# Engineering an Antibody Fv Against a Lactobacillus SLAP Domain-Containing Protein

The target is a SLAP domain-containing protein from Lactobacillus: MLDNAKVYRIKGGRFYRIGKNRFVKVGNVEKFTIQINMHATIAGRKNRKVHVSNSNGKHINKYVIAGHNYRFDRKKVIKGEVYYRIANKDQWIKENKLIFK

The starting Fv, with its heavy chain (HC) and light chain (LC) each numbered sequentially, is: VH: QVQLVQSGAEVKKPGASVKVSCKASGYTFTDYGMNWVRQAPGQGLEWIGWISASEGDKKYNEKFKGRVTMTRDTSISTAYMELSRLRSDDTAVYYCATVYNDYGIDEYYWGQGTLVTVSS VL: DIQMTQSPSSLSASVGDRVTITCKASQNISSFLAWFQQKPGKAPKALIYSASKLASGVPSRFSGSGSGTDFTLTISSLQPEDFATYYCQQDWDVPFTFGQGTKLEIK

Here is the predicted structure of the unmutated complex.
């Protein structure tokens, strides 16, 4: 199923965290995929390379640059982490790599 | 060598439908979504919509909502745009286009265009 | 919808001239703007993305500037192959609208 994903055990159920005080059952992950239109800056030292992930949360041999601004058109939970999709690229970035304004 | 190859020109009567294909090569198809854009003779560019290659979700220009359907077949790296209930003002060249990202640099690739002519 | 208004609609210029084309958005689009060149019978070709970043393989005589609502494409020394129609496009919000185009003709 999900390797190395943080799993929370709540009242005998298995959950992924999808926000502050928000959880989803392991079997319901896809139900929290949401269409959005948000803009954010890639976090980190200026010009640092930040790897992107495919739709399954696996790093691919592509990256974005910290300090650059991108538009995001979808978000979902993958293995307990919230990911945002770069618009028009089918490429996903973890929420903790983003600075929203 | 990213390449987008579109299906050939079509002539249609008003009220018919057309389905244009766009076969991608030279990159991992599911890493990038596909845009569709049209251009009527002597006119500017008009964005029709976008489809995710991996997820299959779509975003349509409201002008075409209800008449346009975008699909893709990931097994043959091909995107499709179908426009129904054609009118004479749908005569245009239809383009597919993708934005390929290589190490943080955006590169734009366009298909060769498909002329769709709608006439009685 | 975000309207993109280009100026001028057409212009005539000579080889070697400095040419400036502007694009105005009906609302703030930050730097989410691209410039395209199109020659008759051909698909558009990207010149500038993110308002000011030069696309791969594009000559350095092309440059873009601006943010917010006002954007400029500059050709520092016009070459014979630069006679074409130029379009801006915003990618801030759907629909991703184009400007009406600017036709650049030889004088």
């Amino acid at each position: 199923m999900l390797d190395n994903a943080k799993v929370y055990r709540i009242k005998g159920g298995r959950f992924y965290r999808i926000g502050k005080n928000r959880f989803v059952k392991v079997g319901n992950v896809e139900k929290f995929t949401i269409q959005i239109n948000m803009h954010a800056t890639i976090a980190g030292r200026k010009n640092r390379k930040v790897h992107v992930s495919n739709s399954n949360g696996k790093h691919i041999n592509k990256y974005v640059i910290a300090g650059h601004n991108y538009r995001f058109d979808r978000k979902k939970v993958i293995k307990g982490e919230v990911y945002y999709r770069i618009a028009n690229k089918d490429q996903w970035i973890k929420e903790n790599k983003l600075i929203f304004k | 060598q990213v390449q987008l190859v579109q299906s050939g020109a079509e002539v249609k009567k008003p009220g018919a439908s057309v389905k244009v294909s766009c076969k991608a090569s030279g990159y991992t198809f599911t890493d990038y979504g596909m845009n569709w854009v049209r251009q009527a003779p002597g006119q500017g560019l008009e964005w029709i919509g976008w489809i995710s290659a991996s997820e299959g979700d779509k975003k349509y220009n409201e002008k075409f909502k209800g008449r346009v359907t975008m699909t893709r077949d990931t097994s043959i790296s091909t995107a499709y745009m179908e426009l129904s209930r054609l009118r004479s003002d749908d005569t245009a060249v239809y383009y597919c286009a993708t934005v390929y990202n290589d190490y943080g640099i955006d590169e734009y690739y366009w298909g060769q265009g498909t002329l769709v002519t709608v006439s009685s | 919808d975000i309207q993109m208004t280009q100026s001028p609609s057409s212009l005539s210029a000579s080889v070697g001239d400095r040419v400036t084309i502007t694009c105005k958005a009906s609302q703030n689009i930050s730097s989410f703007l691209a410039w395209f060149q199109q020659k008759p019978g051909k698909a558009p070709k990207a010149l500038i993305y993110s308002a000011s970043k030069l696309a791969s393989g594009v000559p350095s005589r092309f440059s873009g500037s601006g943010s917010g609502t006002d954007f400029t494409l500059t050709i520092s020394s016009l070459q014979p192959e630069d006679f074409a129609t130029y379009y801006c496009q915003q990618d801030w919000d759907v629909p991703f609208t184009f400007g009406q185009g600017t036709k650049l003709e030889i004088k």

All structures and outcomes below are computational predictions, evaluated at the binding interface, rather than measurements.

## The heavy-chain loops and CDR-L3

Round 1 combines HC D57E and HC Y103F. One would expect this variant to bind more weakly than the starting design. Originally, HC D57 forms salt bridges with target R74 and R85, and HC Y103 rests against target Y63. Both mutations are conservative, yet the variant cannot be placed reliably on the target, so its contacts offer no explanation. The starting design remains the current lead.

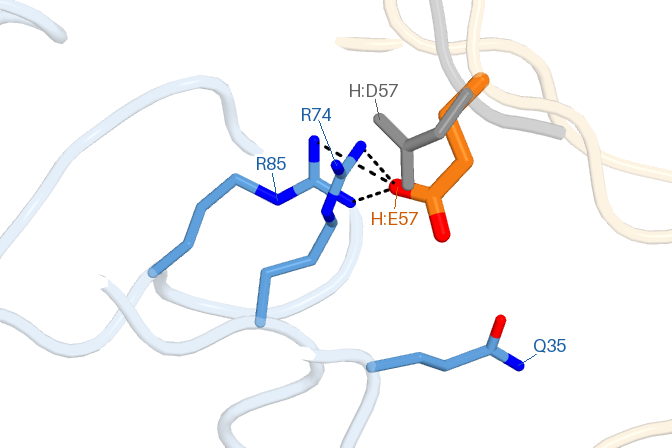
HC D57E near target Q35, R74 and R85, with the old side chain in gray, the new one in orange and target residues in blue. These views use one predicted model apiece and draw its polar contacts as dashes; the text goes by what most predictions agree on, which may be fewer bonds.

Round 2 pairs HC G33E with HC Y103F. According to the prediction, the pair makes the binder worse at holding the target, and it is dropped. HC G33 lies at the fringe of target N88 and D90, where a glutamate might meet charge repulsion. However, no dependable binding geometry emerges, and HC Y103F could equally be responsible.

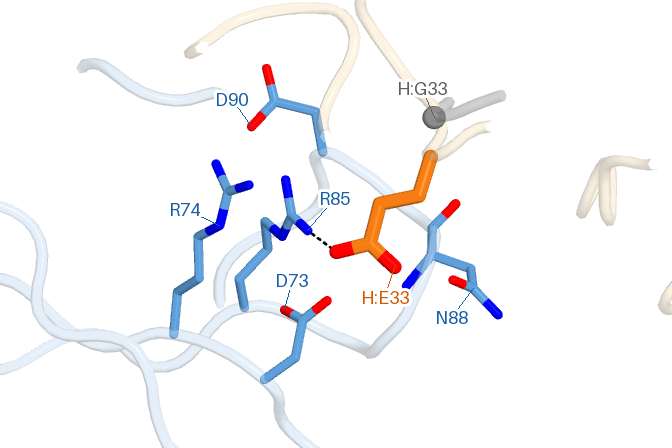
HC G33E beside target D73, R74, R85, N88 and D90.

Round 3 introduces HC N101S and LC D93N. With these mutations, the target is predicted to find the binder a tighter partner. HC residue 101 exchanges packing on target K89 for a glancing contact with K62, while LC residue 93 loses its hydrogen bond to target N37 and just reaches R71. Elsewhere, HC W50 gains a hydrogen bond to the backbone of target N88, so the benefit may be indirect. Both mutations enter the current lead.

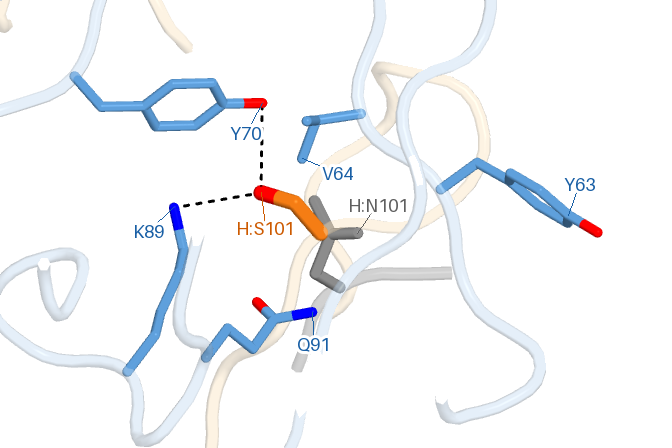
HC N101S among target Y63, V64, Y70, K89 and Q91.

Round 4 tests HC G33I with HC Y103N. Together they render the binder far less potent in predicted binding, and neither is kept. In the current lead, HC G33 only grazes target D90 and HC Y103 has no persistent partner. The variant yields no trustworthy complex, leaving the large loss unexplained.

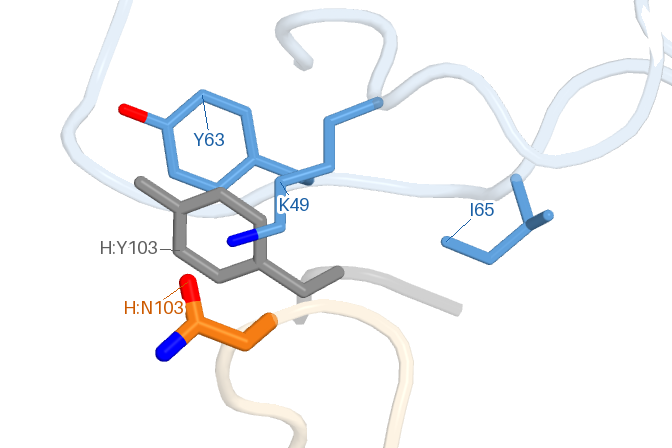
HC Y103N near target K49, Y63 and I65.

Round 5 makes HC D57M and HC Y108H. Against the current lead, the computed result is far worse, and the pair is discarded. HC Y108 has no stable target contact to lose, whereas methionine cannot reproduce the salt bridges from HC D57 to target R74 and R85. The missing charge is a plausible cause, although the variant's placement is too uncertain to confirm it.

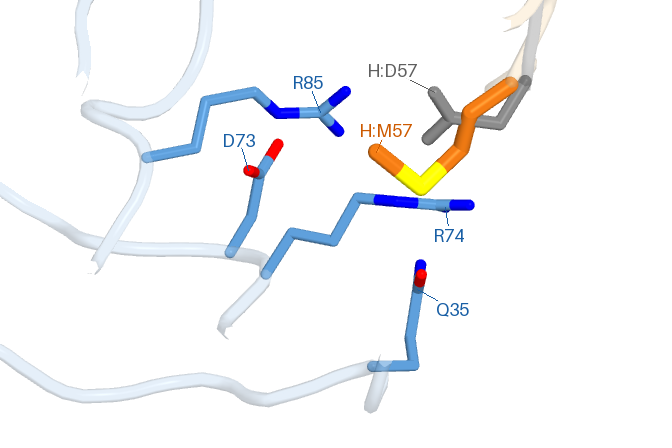
HC D57M, superimposed on the earlier design's pose, with target Q35, D73, R74 and R85.

Round 6 changes one residue, LC N93Q. The likely reading is no real difference in predicted affinity. Either amide merely brushes target R71, which suggests that the extra length matters little. A hydrogen bond appears between HC D102 and target N61 without evident benefit, and the current lead keeps asparagine.

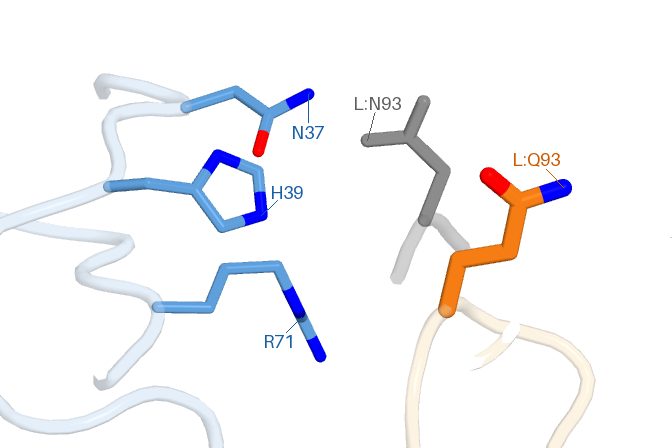
LC N93Q beside target N37, H39 and R71.

## CDR-H3 and the CDR1 loops

Round 7 combines HC Y100P and LC F32D. One would expect weaker binding than with the current lead. Neither residue at HC position 100 engages the target steadily, but LC residue 32 trades aromatic packing on target Y70 for salt bridges with K62 and K89. The binder shifts and makes some new contacts, while HC W50 loses its hold on target R85 and the N88 backbone, and HC S52 its hydrogen bond to target D90. The new salt bridges apparently do not repay these losses, and the variant is set aside.

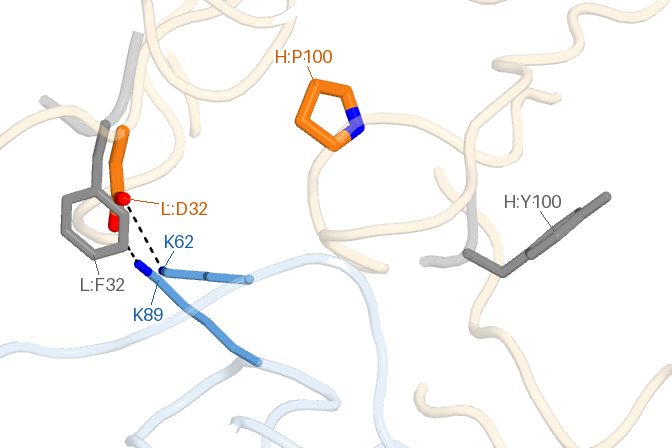
LC F32D and HC Y100P with target K62 and K89, the old binder superimposed on the new pose.

Round 8 tests HC S101D alone. The prediction is that it makes the binder worse at holding the target, so serine stays. Where serine only skims target K62, aspartate makes a backbone hydrogen bond to it and a salt bridge with target K89. These added contacts do not explain a loss. One possibility is that a larger side chain is hard to accommodate here, particularly one that is costly to strip of water.

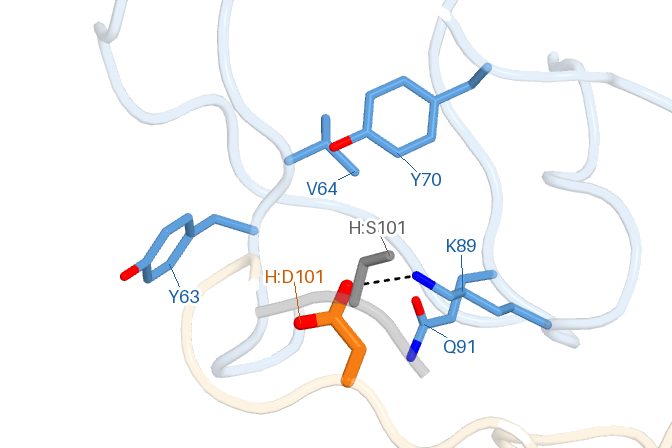
HC S101D among target Y63, V64, Y70, K89 and Q91.

Round 9 introduces HC T30Y and HC D102L. If both are built in, the target is expected to find an essentially unchanged partner. HC residue 30 goes from a marginal contact with target D90 to packing on target S55, which also gains a hydrogen bond from HC E55. HC residue 102 loses its faint contact with target N61. The effects may be small or may cancel, and neither mutation is carried forward.

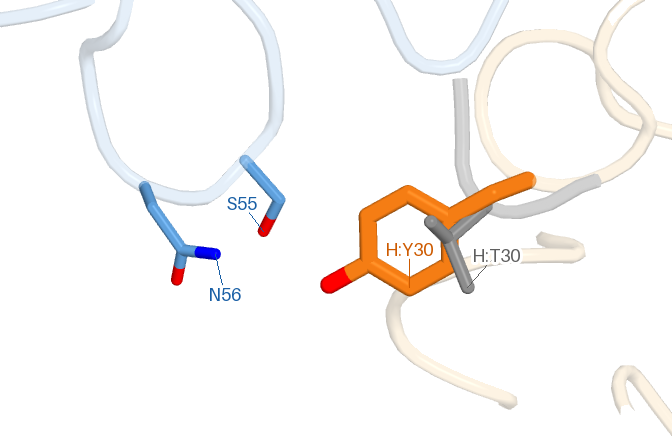
HC T30Y next to target S55 and N56.

Round 10 pairs HC G33S with HC S101N. In the model, they render the binder much less potent, and the current lead stands. The replaced residues make only light contact with target D90 and K62, respectively, and the variant has no well-defined bound position. Restoring asparagine may undo part of round 3, but its effect cannot be separated from that of HC G33S.

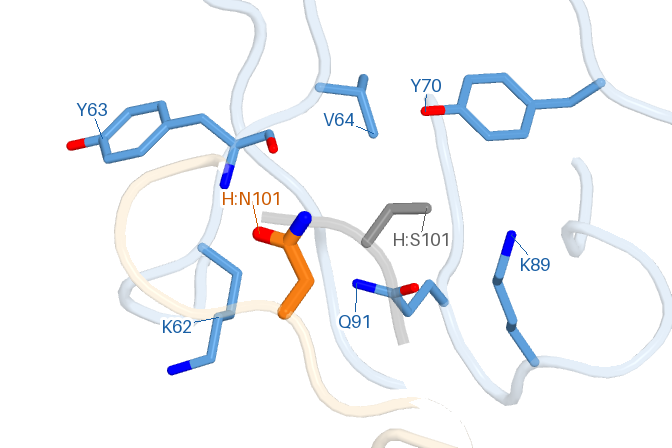
HC S101N, superimposed on the earlier design's pose, with target K62, Y63, Y70, K89 and Q91.

Round 11 makes HC Y32S and HC Y103H. Relative to the current lead, predicted binding is better. HC H103 packs against target Y63 and forms a backbone-to-backbone hydrogen bond with it, where the tyrosine has no lasting contact. HC residue 32 stays peripheral, and HC W50 gains a hydrogen bond to target N88. Main-chain pairing with a target strand could steady CDR-H3, although neither mutation is tested alone. Both are adopted.

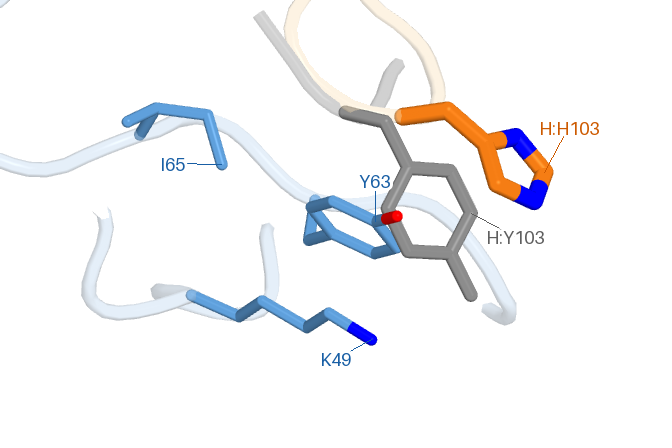
HC Y103H near target K49, Y63 and I65.

## The CDR2 loops and their neighbors

Round 12 combines HC A53H and LC K53R. One would expect this variant to bind more tightly than the current lead. HC residue 53 keeps its backbone hydrogen bond to target D90. LC R53 preserves the lysine's packing on target H68 and adds a hydrogen bond, a combination well suited to the flat, donor-rich guanidinium group. That is the more visible change, but the credit belongs to the pair, and both are retained.

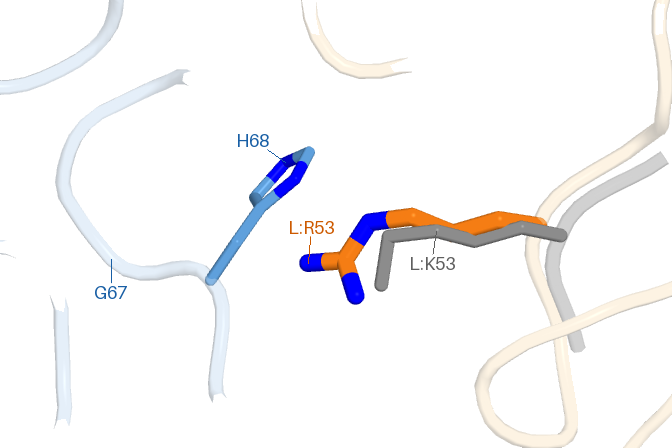
LC K53R beside target G67 and H68.

Round 13 tests HC W50L with HC Y100W. According to the prediction, the binder becomes far worse at holding the target, and both are rejected. HC W50 lies against target R85, N88 and K89 and hydrogen bonds to N88, whereas leucine scarcely reaches N88. HC W100 also loses most of the tyrosine's contact with target K62, and other contacts rearrange. Losing the indole's broad surface and hydrogen-bond donor probably contributes.

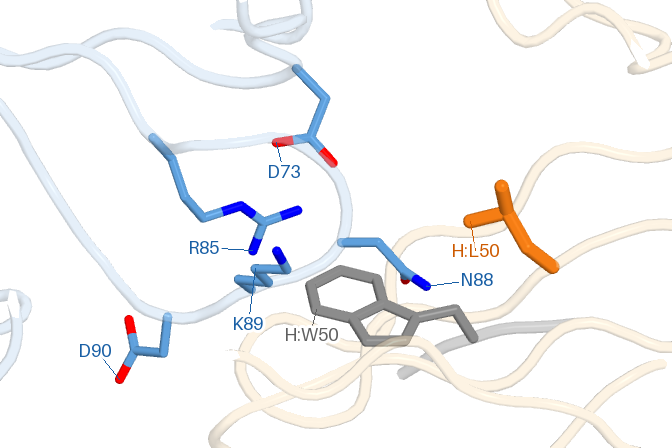
HC W50L among target D73, R85, N88, K89 and D90.

Round 14 introduces HC S54N and HC V99D. The target is predicted to find this binder a much looser partner, so the current lead is unchanged. HC N54 replaces serine's hydrogen bond to target D90 with a backbone one and packs on target S55 and D90. HC D99 turns valine's packing on target K89 into a salt bridge, while HC G104 loses its backbone pairing with target Y63. A charge at the base of CDR-H3 may disturb the loop, though either mutation could be responsible.

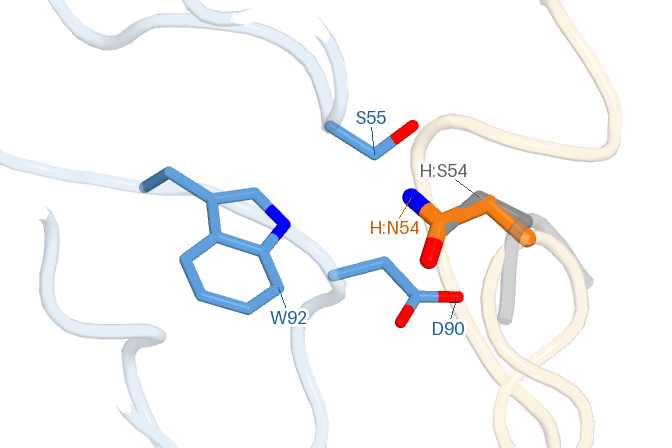
HC S54N near target S55, D90 and W92.

## The CDR3 loops and the surface around target N88

Round 15 makes HC S101W, which renders the binder less potent in computed binding. In the current lead, serine sits against target Y70 and makes a backbone hydrogen bond to Q91. Tryptophan instead contacts target K62, V64 and Q91 and bonds to the Y63 backbone. Meanwhile, HC D102 loses its packing on target K62, and HC H103 its backbone pairing with target Y63. The bulky ring seems to displace its neighbors, and serine is kept.

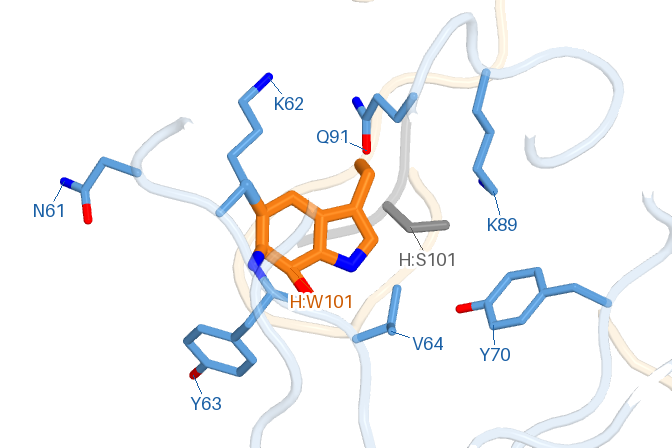
HC S101W among target K62, Y63, V64, Y70 and Q91.

Round 16 pairs HC G33Q with HC S54T. Against the current lead, the modelled outcome is about equivalent. HC Q33 exchanges glycine's backbone bond to target D90 for hydrogen bonds with D73 and the N88 backbone, while HC T54 keeps a hydrogen bond to target D90. The gains may be offset at HC W50, which loses its contacts with target R85 and the N88 backbone. HC position 33 can evidently accept a side chain in this setting, but neither mutation is adopted.

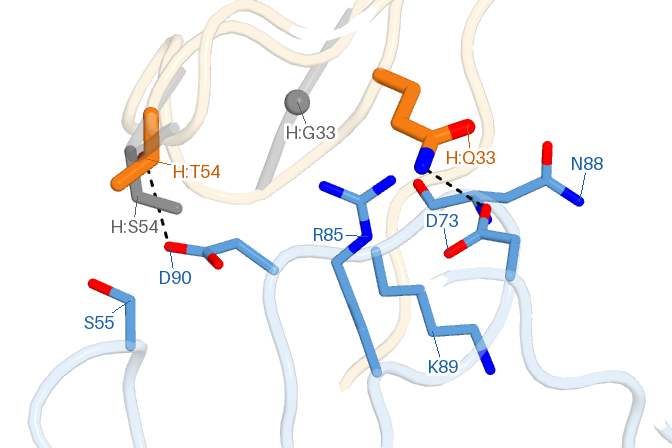
HC G33Q and HC S54T with target S55, D73, R85, N88 and D90.

Round 17 tests HC N35D with HC G104E. The prediction points to a large loss in affinity, and the pair is dropped. In the current lead, HC N35 hydrogen bonds to target N88, and HC G104 pairs with the backbone of target Y63. Glycine may permit a loop shape that glutamate disfavors, but without a reliable model of the variant complex this remains conjecture.

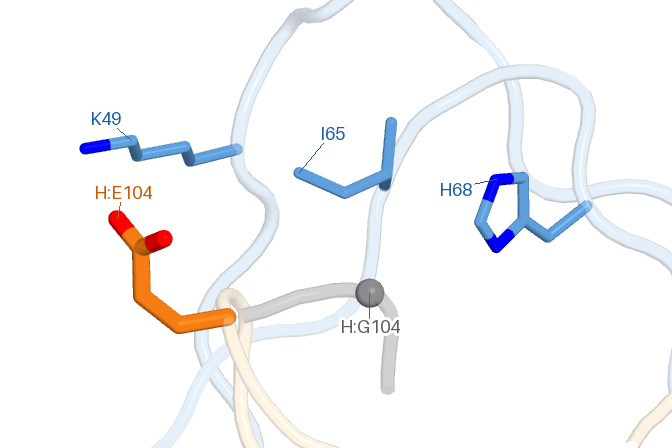
HC G104E, superimposed on the earlier design's pose, with target K49, I65 and H68.

Round 18 makes the single mutation LC F96I. One would expect tighter binding than with the current lead. Phenylalanine presses against target R71 and N88, while isoleucine hardly meets either. LC D91 now gains a salt bridge and a backbone hydrogen bond to target R71, and HC E55 packs on target S55, although HC N35 loses its bond to target N88. The smaller side chain plausibly lets the arginine settle against its acidic partner, and the mutation is kept.

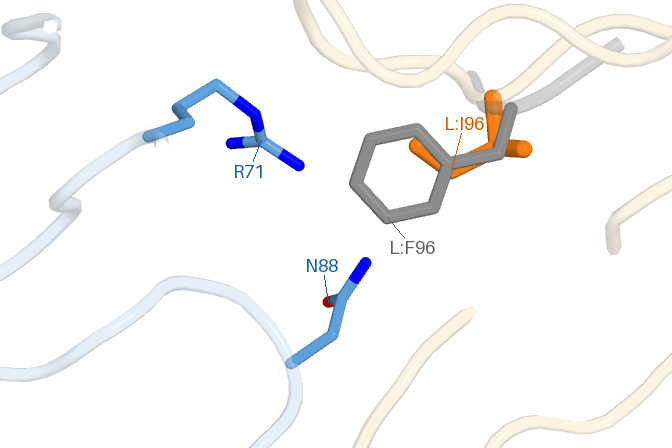
LC F96I beside target R71 and N88.

## The interface as a whole

The best design carries HC Y32S, A53H, N101S and Y103H with LC K53R, D93N and F96I. Its interface is modelled with confidence, and it is predicted to bind far better than the starting design.

Its sequence is: VH: QVQLVQSGAEVKKPGASVKVSCKASGYTFTDSGMNWVRQAPGQGLEWIGWISHSEGDKKYNEKFKGRVTMTRDTSISTAYMELSRLRSDDTAVYYCATVYSDHGIDEYYWGQGTLVTVSS VL: DIQMTQSPSSLSASVGDRVTITCKASQNISSFLAWFQQKPGKAPKALIYSASRLASGVPSRFSGSGSGTDFTLTISSLQPEDFATYYCQQDWNVPITFGQGTKLEIK

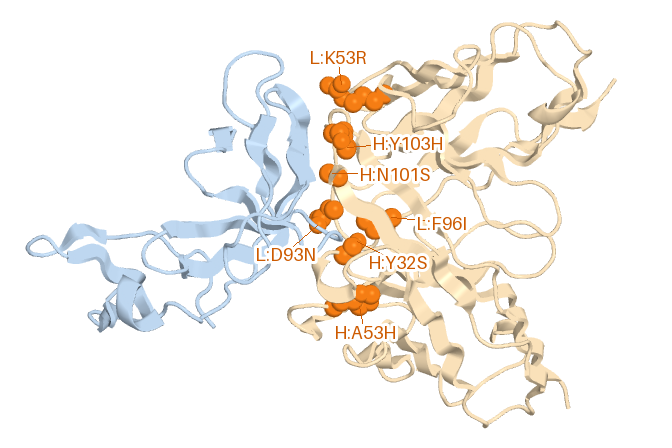
The final complex, with the target in pale blue, the binder in pale orange and side chains that differ from the start as orange spheres.

The predictions favor a binder that holds target residues 88 to 90 and the nearby basic patch through CDR-H2. HC W50 supplies a broad aromatic surface, small hydroxyl side chains at HC 52 and 54 bond to target D90, and the acids HC E55 and D57 meet target R74, K76 and R85.

In CDR-H3, they favor a compact nonpolar HC V99 against target K89, a small serine at HC 101, and HC H103 and G104 paired with the backbone of target Y63. On the light chain, they favor aromatic LC F32 and W92 around target Y70 and H39, LC R53 at target H68, and isoleucine at LC 96, with acidic LC D91 engaging target R71.

The clearest things to avoid are aspartate and tryptophan at HC 101, each tested alone. Paired mutations also argue, less directly, against replacing HC W50 or D57, and against placing acids at HC 33, 35, 99 or 104 or at LC 32. Although target K89 looks like an inviting partner, each variant that introduces an acid bridging to it is predicted to bind more weakly, so a new contact must be weighed against what it may disturb.